# Interface mutations in an antibody Fv designed against bacterial glutaredoxin

Target glutaredoxin: MKPVKVYSKSYCPFCHKAIQLLEEKNINVEIIDITGDEDRMMTLSSETNCDTVPQIFIGDDFIGGCDELMALEETGELEKLLEG

Starting Fv: VH: EVQLLESGGGLVRPGGSLRLSCAASEFTISESWLVWVRQAPGKGLEWVSAIFTDDSLIYYADSVKSRFTISRDNSKNTLYLQMNSLRAEDTAVYYCARLTVIDDEIYELWGRGTLVTVSS VL: QSVLTQPPSVSAAPGQKVAVSCSGSSSNSNFLAISWYQQLPGTAPKLLIYDNNKRQSGIPDRFSGSKSGTSATLGITGLQTGDEADYYCGTLLNRFMNAVFGGGTRLTVL

Co-folded model of the target and the binder:
Amino acid sequence: MKPVKVYSKSYCPFCHKAIQLLEEKNINVEIIDITGDEDRMMTLSSETNCDTVPQIFIGDDFIGGCDELMALEETGELEKLLEG
Amino acid sequence: EVQLLESGGGLVRPGGSLRLSCAASEFTISESWLVWVRQAPGKGLEWVSAIFTDDSLIYYADSVKSRFTISRDNSKNTLYLQMNSLRAEDTAVYYCARLTVIDDEIYELWGRGTLVTVSS
Amino acid sequence: QSVLTQPPSVSAAPGQKVAVSCSGSSSNSNFLAISWYQQLPGTAPKLLIYDNNKRQSGIPDRFSGSKSGTSATLGITGLQTGDEADYYCGTLLNRFMNAVFGGGTRLTVL
Repeated sequence: MKPVKVYSKSYCPFCHKAIQLLEEKNINVEIIDITGDEDRMMTLSSETNCDTVPQIFIGDDFIGGCDELMALEETGELEKLLEG
Repeated sequence: EVQLLESGGGLVRPGGSLRLSCAASEFTISESWLVWVRQAPGKGLEWVSAIFTDDSLIYYADSVKSRFTISRDNSKNTLYLQMNSLRAEDTAVYYCARLTVIDDEIYELWGRGTLVTVSS
Repeated sequence: QSVLTQPPSVSAAPGQKVAVSCSGSSSNSNFLAISWYQQLPGTAPKLLIYDNNKRQSGIPDRFSGSKSGTSATLGITGLQTGDEADYYCGTLLNRFMNAVFGGGTRLTVL
């Protein structure tokens, strides 16, 4: 399965919700907490053109935030993306 | 004025149970976390549990997991902490706190605390 | 285990400035966002600083925070006798670790 990476801030409920879904599905996730790290947030945003968290990657592909993850789960496409 | 008021503390035997309440004068309808933090006499602060506004996110410290249950009743603007199988090391002042996040700004409000004593 | 270390006490005269330190341990990929709390005698804690250097609304700018590497500092200028309190650094609601607090630093204003 492809690796999953989530850029997160500790107070962000959508970050928590995204991570909770992934953990409930027994998906190993690398959680990168960028709370208080403005330089890292700016670098991430310049690469994804998104200035919010969570920011979620499957392999090298940016798939979006919590809403995009939930949509992939709802349609059944999340497991397909993880496998390739 | 927004206030948090804890109640339900008291003296209990080891193995006993207590239910703490935290009444809020109002809740923010945006993002907020409700948190229990405790402080043993003469000691520092220890996080206990947290719940988000819609009850979908609930967390516990390892020291209390399976023994304590956090909940809330939005119709009463009240946070609860059900404490079962109490031990001497649970003796502390228990504070509730509300953390509200608006546009990445944090607003945090604490109650006055309620004392729980677990003793034979 | 607490990973946040604070000196047990600091002191300074009224009108002076003081720094309270907080030392942590983190991997190169894990930056902890440090908060600072004031607890006046007999009262609940109050959040002063969050996300290393941001003041909560209503906190005077004579309170400031900074972080470099695994060391964080709360700075207080223009000390008043009412600033005499316990000060805690902490990481509230950290999903990667349980929320933790430092052991606290007693500030005495002499």

The site spanned the target's Tyr11 loop, the helix from Pro13 to Glu23, and Thr35 and Gly36 on a second loop. Antibody residues are marked HC (heavy chain) or LC (light chain), unmarked residues belong to the target, and numbering is sequential along each chain. All structures were computed and nothing was measured, so every effect on binding is a prediction.

## 1. HC 52, LC 33 and 51

Together, HC p.Phe52Gln, LC p.Ala33Ser and LC p.Asp51Glu were predicted to be very harmful. The original residues had rested against target Pro13, Thr35 and Gly36, respectively. The mutant could not be placed reliably, so lost ring packing against proline was only one possible cause.

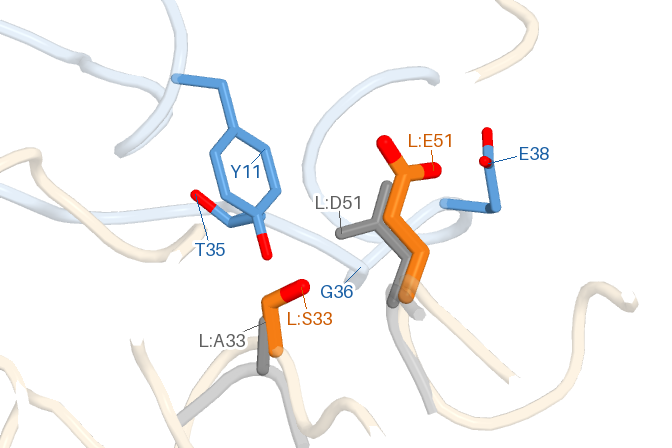
LC p.Asp51Glu and p.Ala33Ser are overlaid on the earlier pose, old side chains gray and new ones orange, with target Tyr11, Thr35, Gly36 and Glu38 in blue. In every panel, a dashed line is a polar contact in that particular model; the discussion ignores those that don't recur across predictions.

## 2. HC 106, LC 33 and 35

Combining HC p.Ile106Trp, LC p.Ala33Leu and LC p.Ser35Leu was expected to hurt badly. Target Tyr11 had touched HC Ile106 and hydrogen-bonded to LC Ser35, while LC Ala33 met Thr35. No dependable complex emerged. Three larger side chains may have crowded these loops, and leucine lacks serine's hydroxyl.

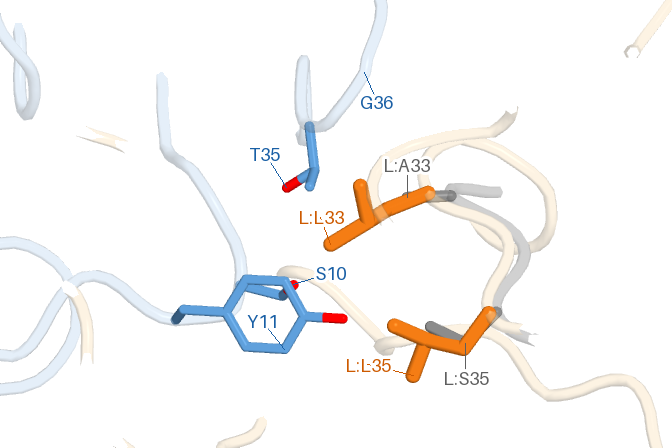
LC p.Ala33Leu and p.Ser35Leu are overlaid on the earlier pose near target Tyr11 and Thr35.

## 3. HC 33 and 57, LC 51

The mutant carrying HC p.Trp33Leu, HC p.Leu57Trp and LC p.Asp51Tyr was predicted to be very harmful to binding. Its orientation was uncertain, but leucine could not reproduce HC Trp33's hydrogen bond to the Tyr11 backbone. Bulky rings may also have fitted poorly where HC Leu57 had met the helix and LC Asp51 had met Gly36.

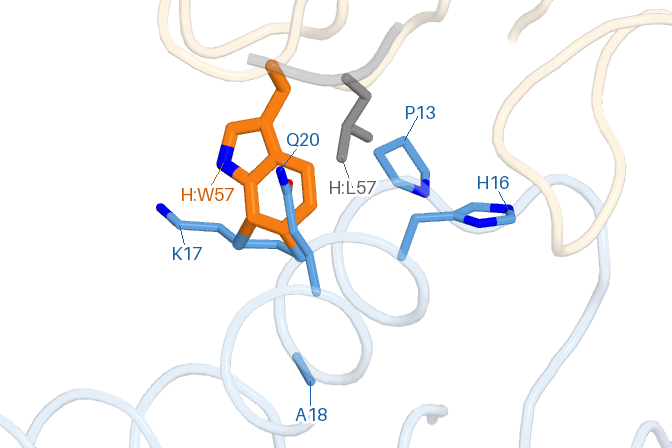
HC p.Leu57Trp appears with target Pro13, His16 and Lys17.

## 4. HC 59, LC 95 and 96

HC p.Tyr59Gly with LC p.Arg95Tyr and LC p.Phe96Ala was expected to hurt. The mutations removed the HC tyrosine that hydrogen-bonded to His16, the LC arginine that paired with Glu23, and an LC ring that grazed Ile31. Replacement contacts could not be assigned.

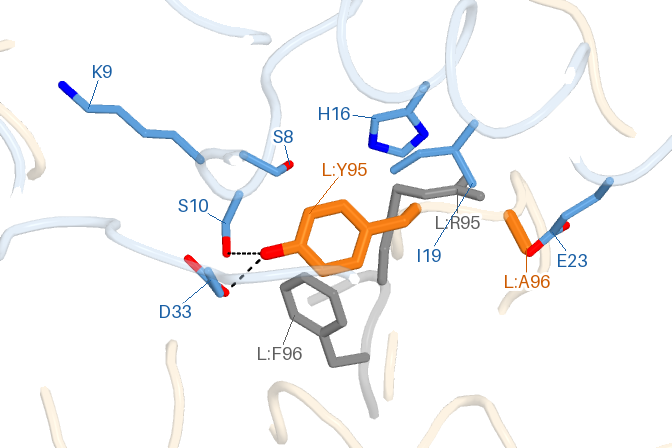
LC p.Arg95Tyr and p.Phe96Ala appear with target His16, Ile19 and Glu23.

## 5. HC 99, LC 51 and 96

HC p.Leu99Asn, LC p.Asp51Gly and LC p.Phe96Val were jointly predicted to be severely harmful. HC Leu99 had lain against Tyr11, and LC Asp51 against Gly36. Smaller replacements plausibly weakened this packing, although no trustworthy structure was obtained.

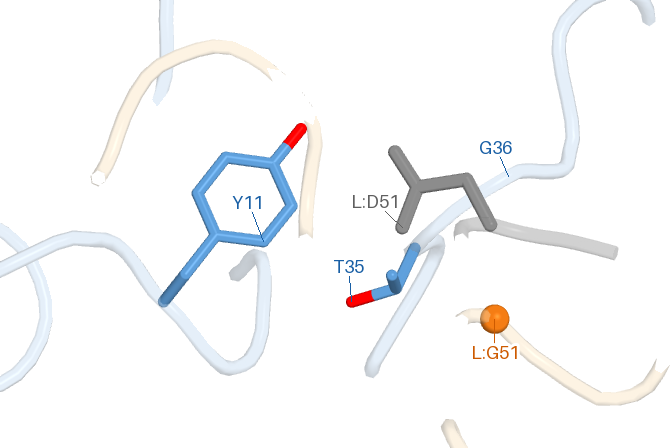
LC p.Asp51Gly appears with target Tyr11, Thr35 and Gly36.

## 6. HC 107, LC 31

Pairing HC p.Tyr107Glu with LC p.Phe31Asp was expected to help, and this mutant became the current lead. HC 107 made no stable target contact before or after. LC Phe31 had brushed Asp33, Thr35, Asp37 and Arg40, whereas LC Asp31 brushed only Asp33. These contacts did not explain the gain.

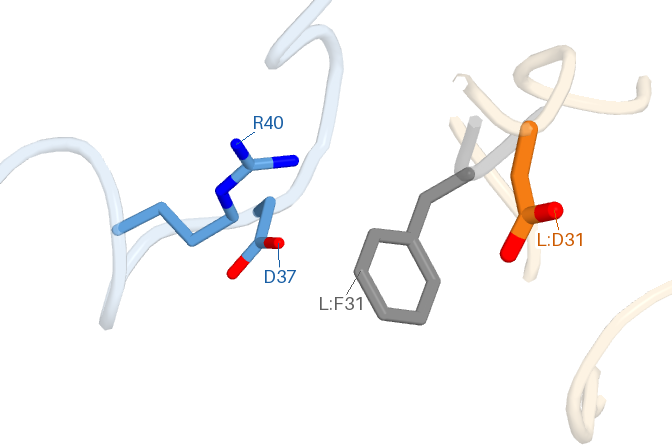
LC p.Phe31Asp appears with target Asp37 and Arg40.

## 7. HC 52, LC 92

Adding HC p.Phe52Leu and LC p.Leu92Lys was predicted to be very harmful and left the docking unresolved. The first removed the ring against Pro13, and the second put a charge where leucine had made no lasting target contact. Either could have been responsible.

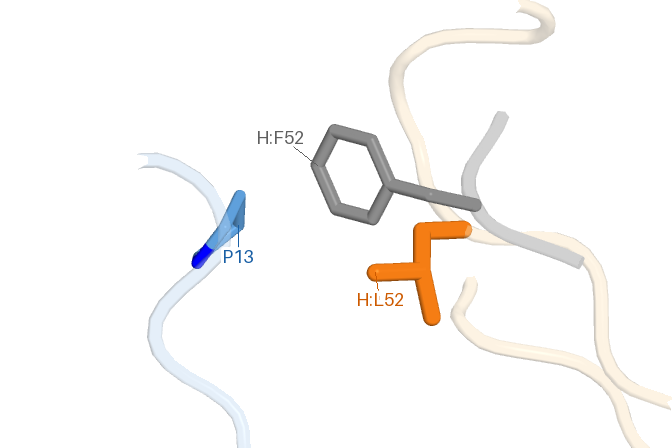
HC p.Phe52Leu appears with target Pro13.

## 8. HC 106, LC 31 and 94

HC p.Ile106Thr, LC p.Asp31Asn and LC p.Asn94Val were together expected to hurt greatly. Both LC residues had touched the target only lightly, while HC Ile106 had packed against Tyr11. Smaller, more polar threonine may have covered that ring poorly, but the model was too uncertain to tell.

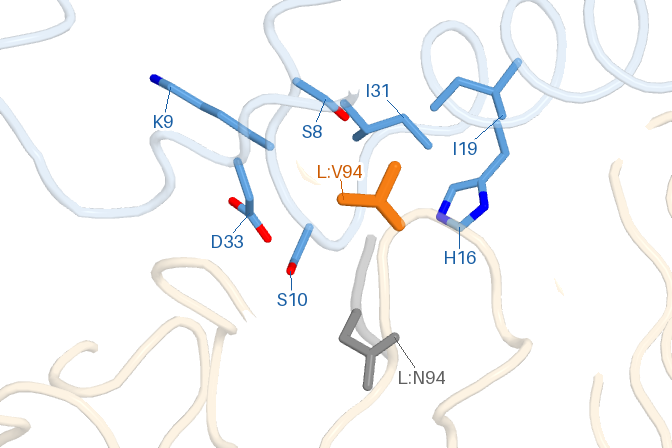
LC p.Asn94Val appears with target Ser10, His16 and Ile19.

## 9. HC 52, 57 and 59

The combination of HC p.Phe52Leu, HC p.Leu57Val and HC p.Tyr59Leu was predicted to be strongly harmful, and no credible pose remained. All three side chains shrank, probably loosening the cover over Pro13, His16 and Lys17, and the hydroxyl that bonded to His16 was gone.

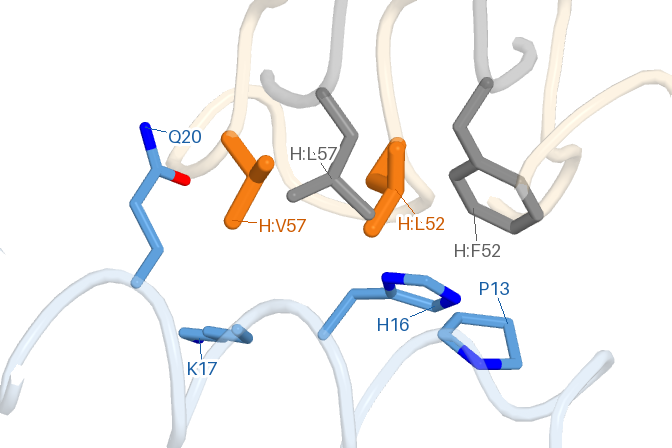
HC p.Leu57Val and p.Phe52Leu appear with target Pro13, His16 and Lys17.

## 10. HC 54 and 99, LC 97

Introducing HC p.Asp54Thr, HC p.Leu99Ile and LC p.Met97Ile was expected to hurt. Neutral threonine gave up HC Asp54's salt bridge to Lys17. LC Met97's packing against His16 and HC Leu99's faint contact with Tyr11 also disappeared, and none of the replacements engaged the target consistently.

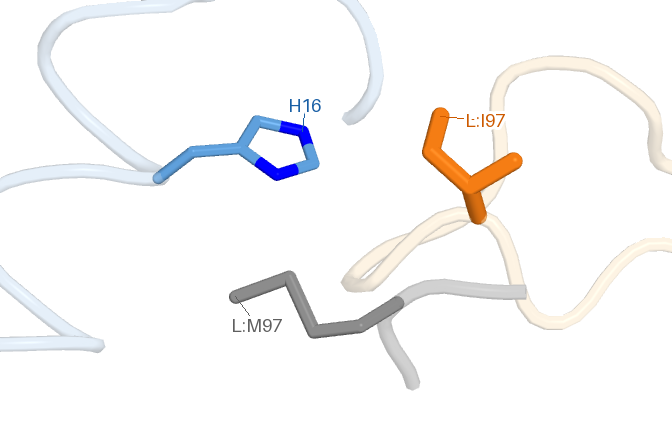
LC p.Met97Ile appears with target His16, the earlier binder overlaid on the new pose.

## 11. HC 52, LC 94 and 97

HC p.Phe52Trp, LC p.Asn94Ile and LC p.Met97Lys were jointly predicted to be helpful and were carried forward. HC Trp52 kept a ring against Pro13. LC Ile94 packed against Tyr11 and His16, where asparagine had only skimmed Ser10 and His16. LC Lys97 traded His16 packing for a salt bridge to Glu23.

Nearby, LC Leu92 gained contact with Tyr11, and LC Arg95 left Ile31 for Ser10 and a salt bridge to Asp33. Both nonpolar coverage and charge pairing may have contributed.

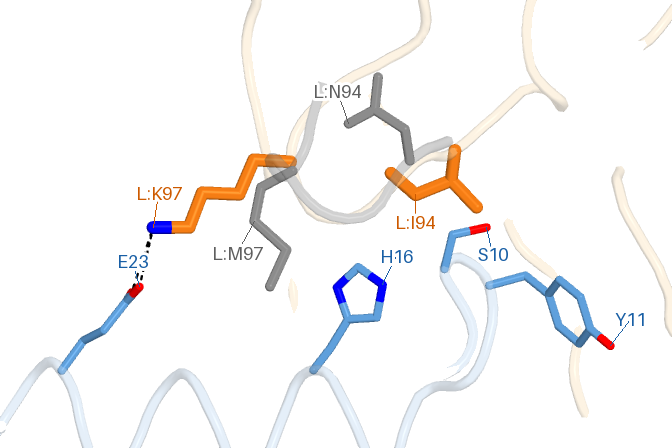
LC p.Asn94Ile and p.Met97Lys appear with target Tyr11, His16 and Glu23, the earlier binder overlaid on the new pose.

## 12. HC 105 and 106, LC 92

Combining HC p.Glu105Asn, HC p.Ile106Arg and LC p.Leu92Trp was expected to help, and this mutant replaced the current lead. HC Arg106, with its long stem and polar tip, kept the Tyr11 packing and added a hydrogen bond. The broad ring of LC Trp92 reached Ser10 and His16 as well as Tyr11. HC 105 still lacked stable contact.

LC Ile94 shifted from Tyr11 to Ile19, and LC Arg95 lost its Ser10 contact and Asp33 salt bridge. The gains apparently outweighed these losses, though no mutation was isolated.

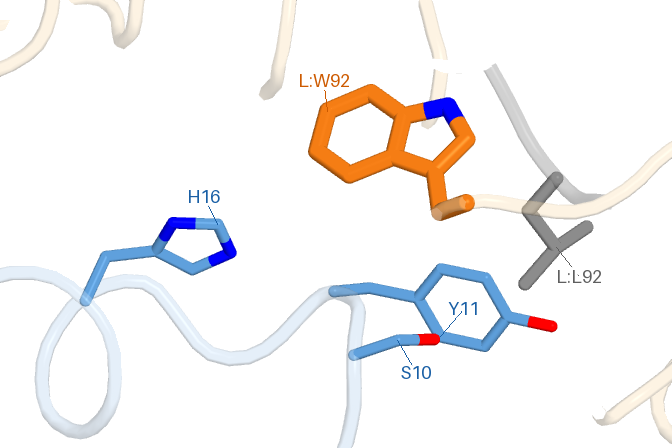
LC p.Leu92Trp appears with target Ser10, Tyr11 and His16, the earlier binder overlaid on the new pose.

## 13. HC 32 and 101

HC p.Ser32Tyr with HC p.Val101Thr was predicted to be harmful. Neither residue at HC 32 held a target contact. HC Val101 had packed against Tyr11, but similarly sized threonine did not, suggesting a preference for nonpolar surface. A backbone hydrogen bond gained between HC Ser56 and Gln20 did not compensate.

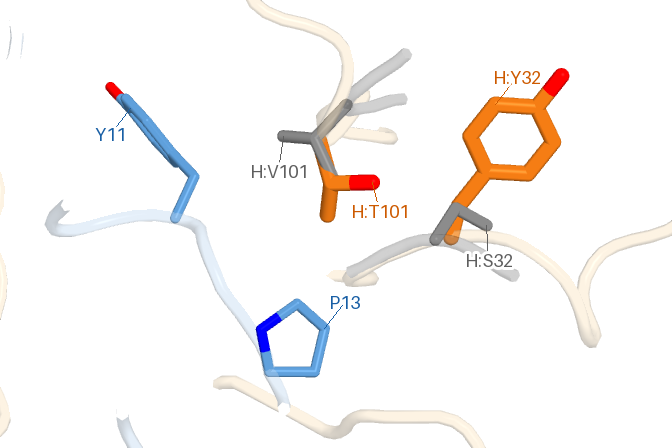
HC p.Val101Thr and p.Ser32Tyr appear with target Tyr11 and Pro13.

## 14. HC 52, 59 and 106

Together, HC p.Trp52Leu, HC p.Tyr59His and HC p.Arg106Met were expected to hurt severely. The mutant, which had no reliable placement, lacked the ring over Pro13 and the side chains that had hydrogen-bonded to His16 and Tyr11. Methionine offered length without arginine's hydrogen-bond donors.

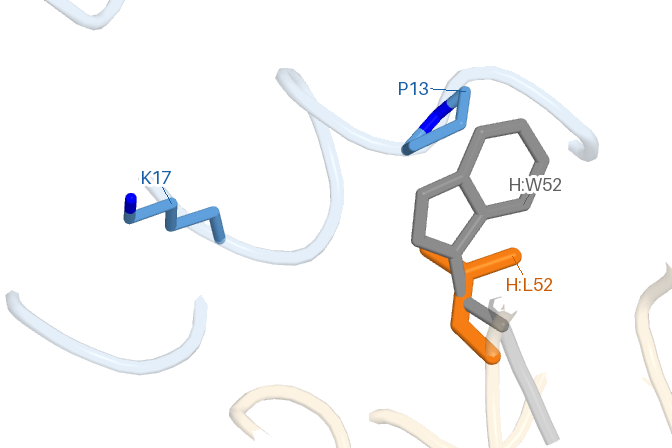
HC p.Trp52Leu appears with target Pro13 and Lys17.

## 15. HC 106, LC 94

HC p.Arg106Lys plus LC p.Ile94Thr was predicted to be harmful. Lysine lost hold of Tyr11, suggesting that positive charge alone was insufficient. LC Ile94 had packed against Ser10, Cys15, His16, Ile19 and Asp33, whereas threonine made only glancing contacts. LC Trp92 also lost its packing against Ser10 and His16.

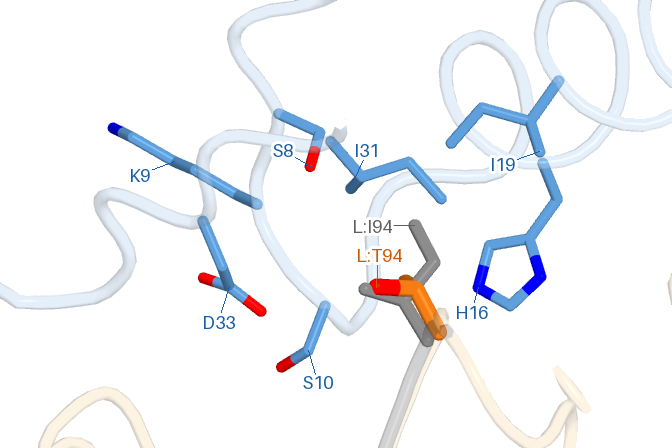
LC p.Ile94Thr appears with target Ser10, His16, Ile19 and Asp33.

## 16. HC 57, LC 54 and 95

Introducing HC p.Leu57Tyr, LC p.Lys54Tyr and LC p.Arg95Met was expected to hurt badly. HC Leu57 had lain along the helix, LC Lys54 had paired with Glu38, and LC Arg95 had rested on Ile31. Without a dependable model, crowding and the lost salt bridge remained possible explanations.

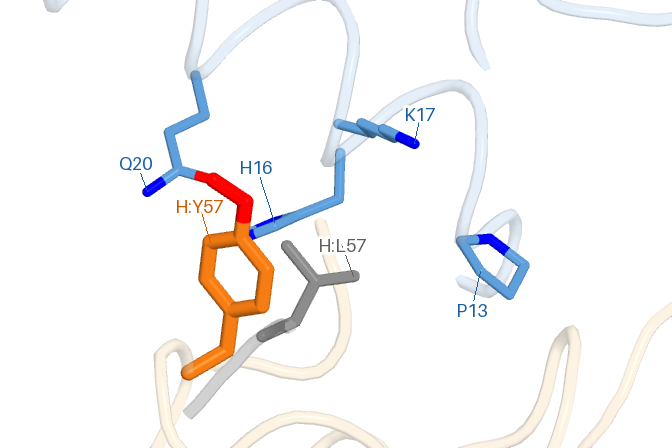
HC p.Leu57Tyr appears with target Pro13, His16 and Lys17.

## 17. HC 52, LC 94 and 99

HC p.Trp52Phe, LC p.Ile94Leu and LC p.Ala99Leu were collectively predicted to be harmful. HC Phe52 still met Pro13, LC Leu94 exchanged Ser10 and Cys15 for Ile31, and LC Leu99 newly grazed Tyr11. Elsewhere, Tyr11 lost its HC Trp33 hydrogen bond and HC Val101 packing, and Pro13 lost HC Leu57. New links from HC Ser56 to Gln20 and LC Asp31 to Arg40 did not offset this apparent shift.

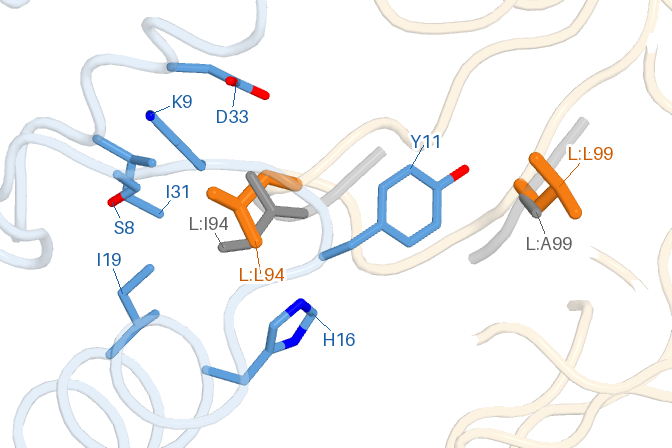
LC p.Ile94Leu and p.Ala99Leu appear with target Tyr11, His16, Ile19 and Ile31.

## Final design and target preferences

Mutant 12, which retained the mutations of mutants 6 and 11, was best overall. It had a confidently modeled interface and was predicted to be far better than the start.

Final Fv: VH: EVQLLESGGGLVRPGGSLRLSCAASEFTISESWLVWVRQAPGKGLEWVSAIWTDDSLIYYADSVKSRFTISRDNSKNTLYLQMNSLRAEDTAVYYCARLTVIDDNREELWGRGTLVTVSS VL: QSVLTQPPSVSAAPGQKVAVSCSGSSSNSNDLAISWYQQLPGTAPKLLIYDNNKRQSGIPDRFSGSKSGTSATLGITGLQTGDEADYYCGTWLIRFKNAVFGGGTRLTVL

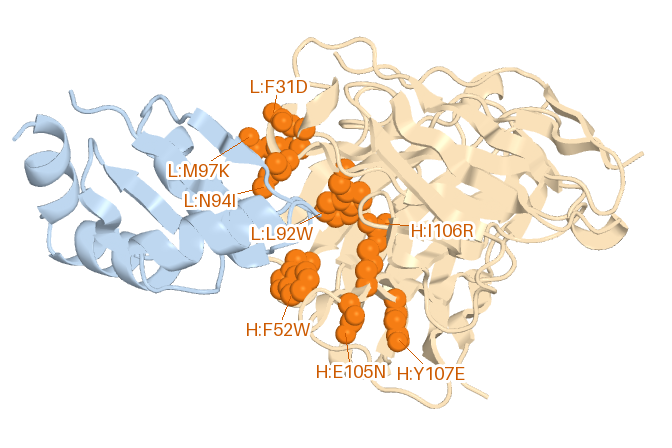
The final complex shows the target in pale blue, the binder in pale orange and the mutated side chains as orange spheres.

Because mutations came in groups, preferences at single positions were inferred. The predictions favored surrounding Tyr11 with nonpolar surface (HC Val101, LC Trp92) and hydrogen-bond partners (HC Trp33, HC Arg106, LC Asp51). Along the helix, they favored an aromatic ring at HC 52 over Pro13, leucine at HC 57, tyrosine at HC 59 against His16, and isoleucine at LC 94 reaching Ile19. Complementary charges completed the interface: HC Asp54 with Lys17, HC Asp104 with Lys9, LC Lys54 with Glu38, and LC Lys97 with Glu23.

The predictions disfavored mutants that removed the ring at HC 52, resized HC 57, enlarged LC 33 or LC 51 beside Thr35 and Gly36, neutralized HC 54 or LC 54, or put threonine in place of nonpolar packing residues.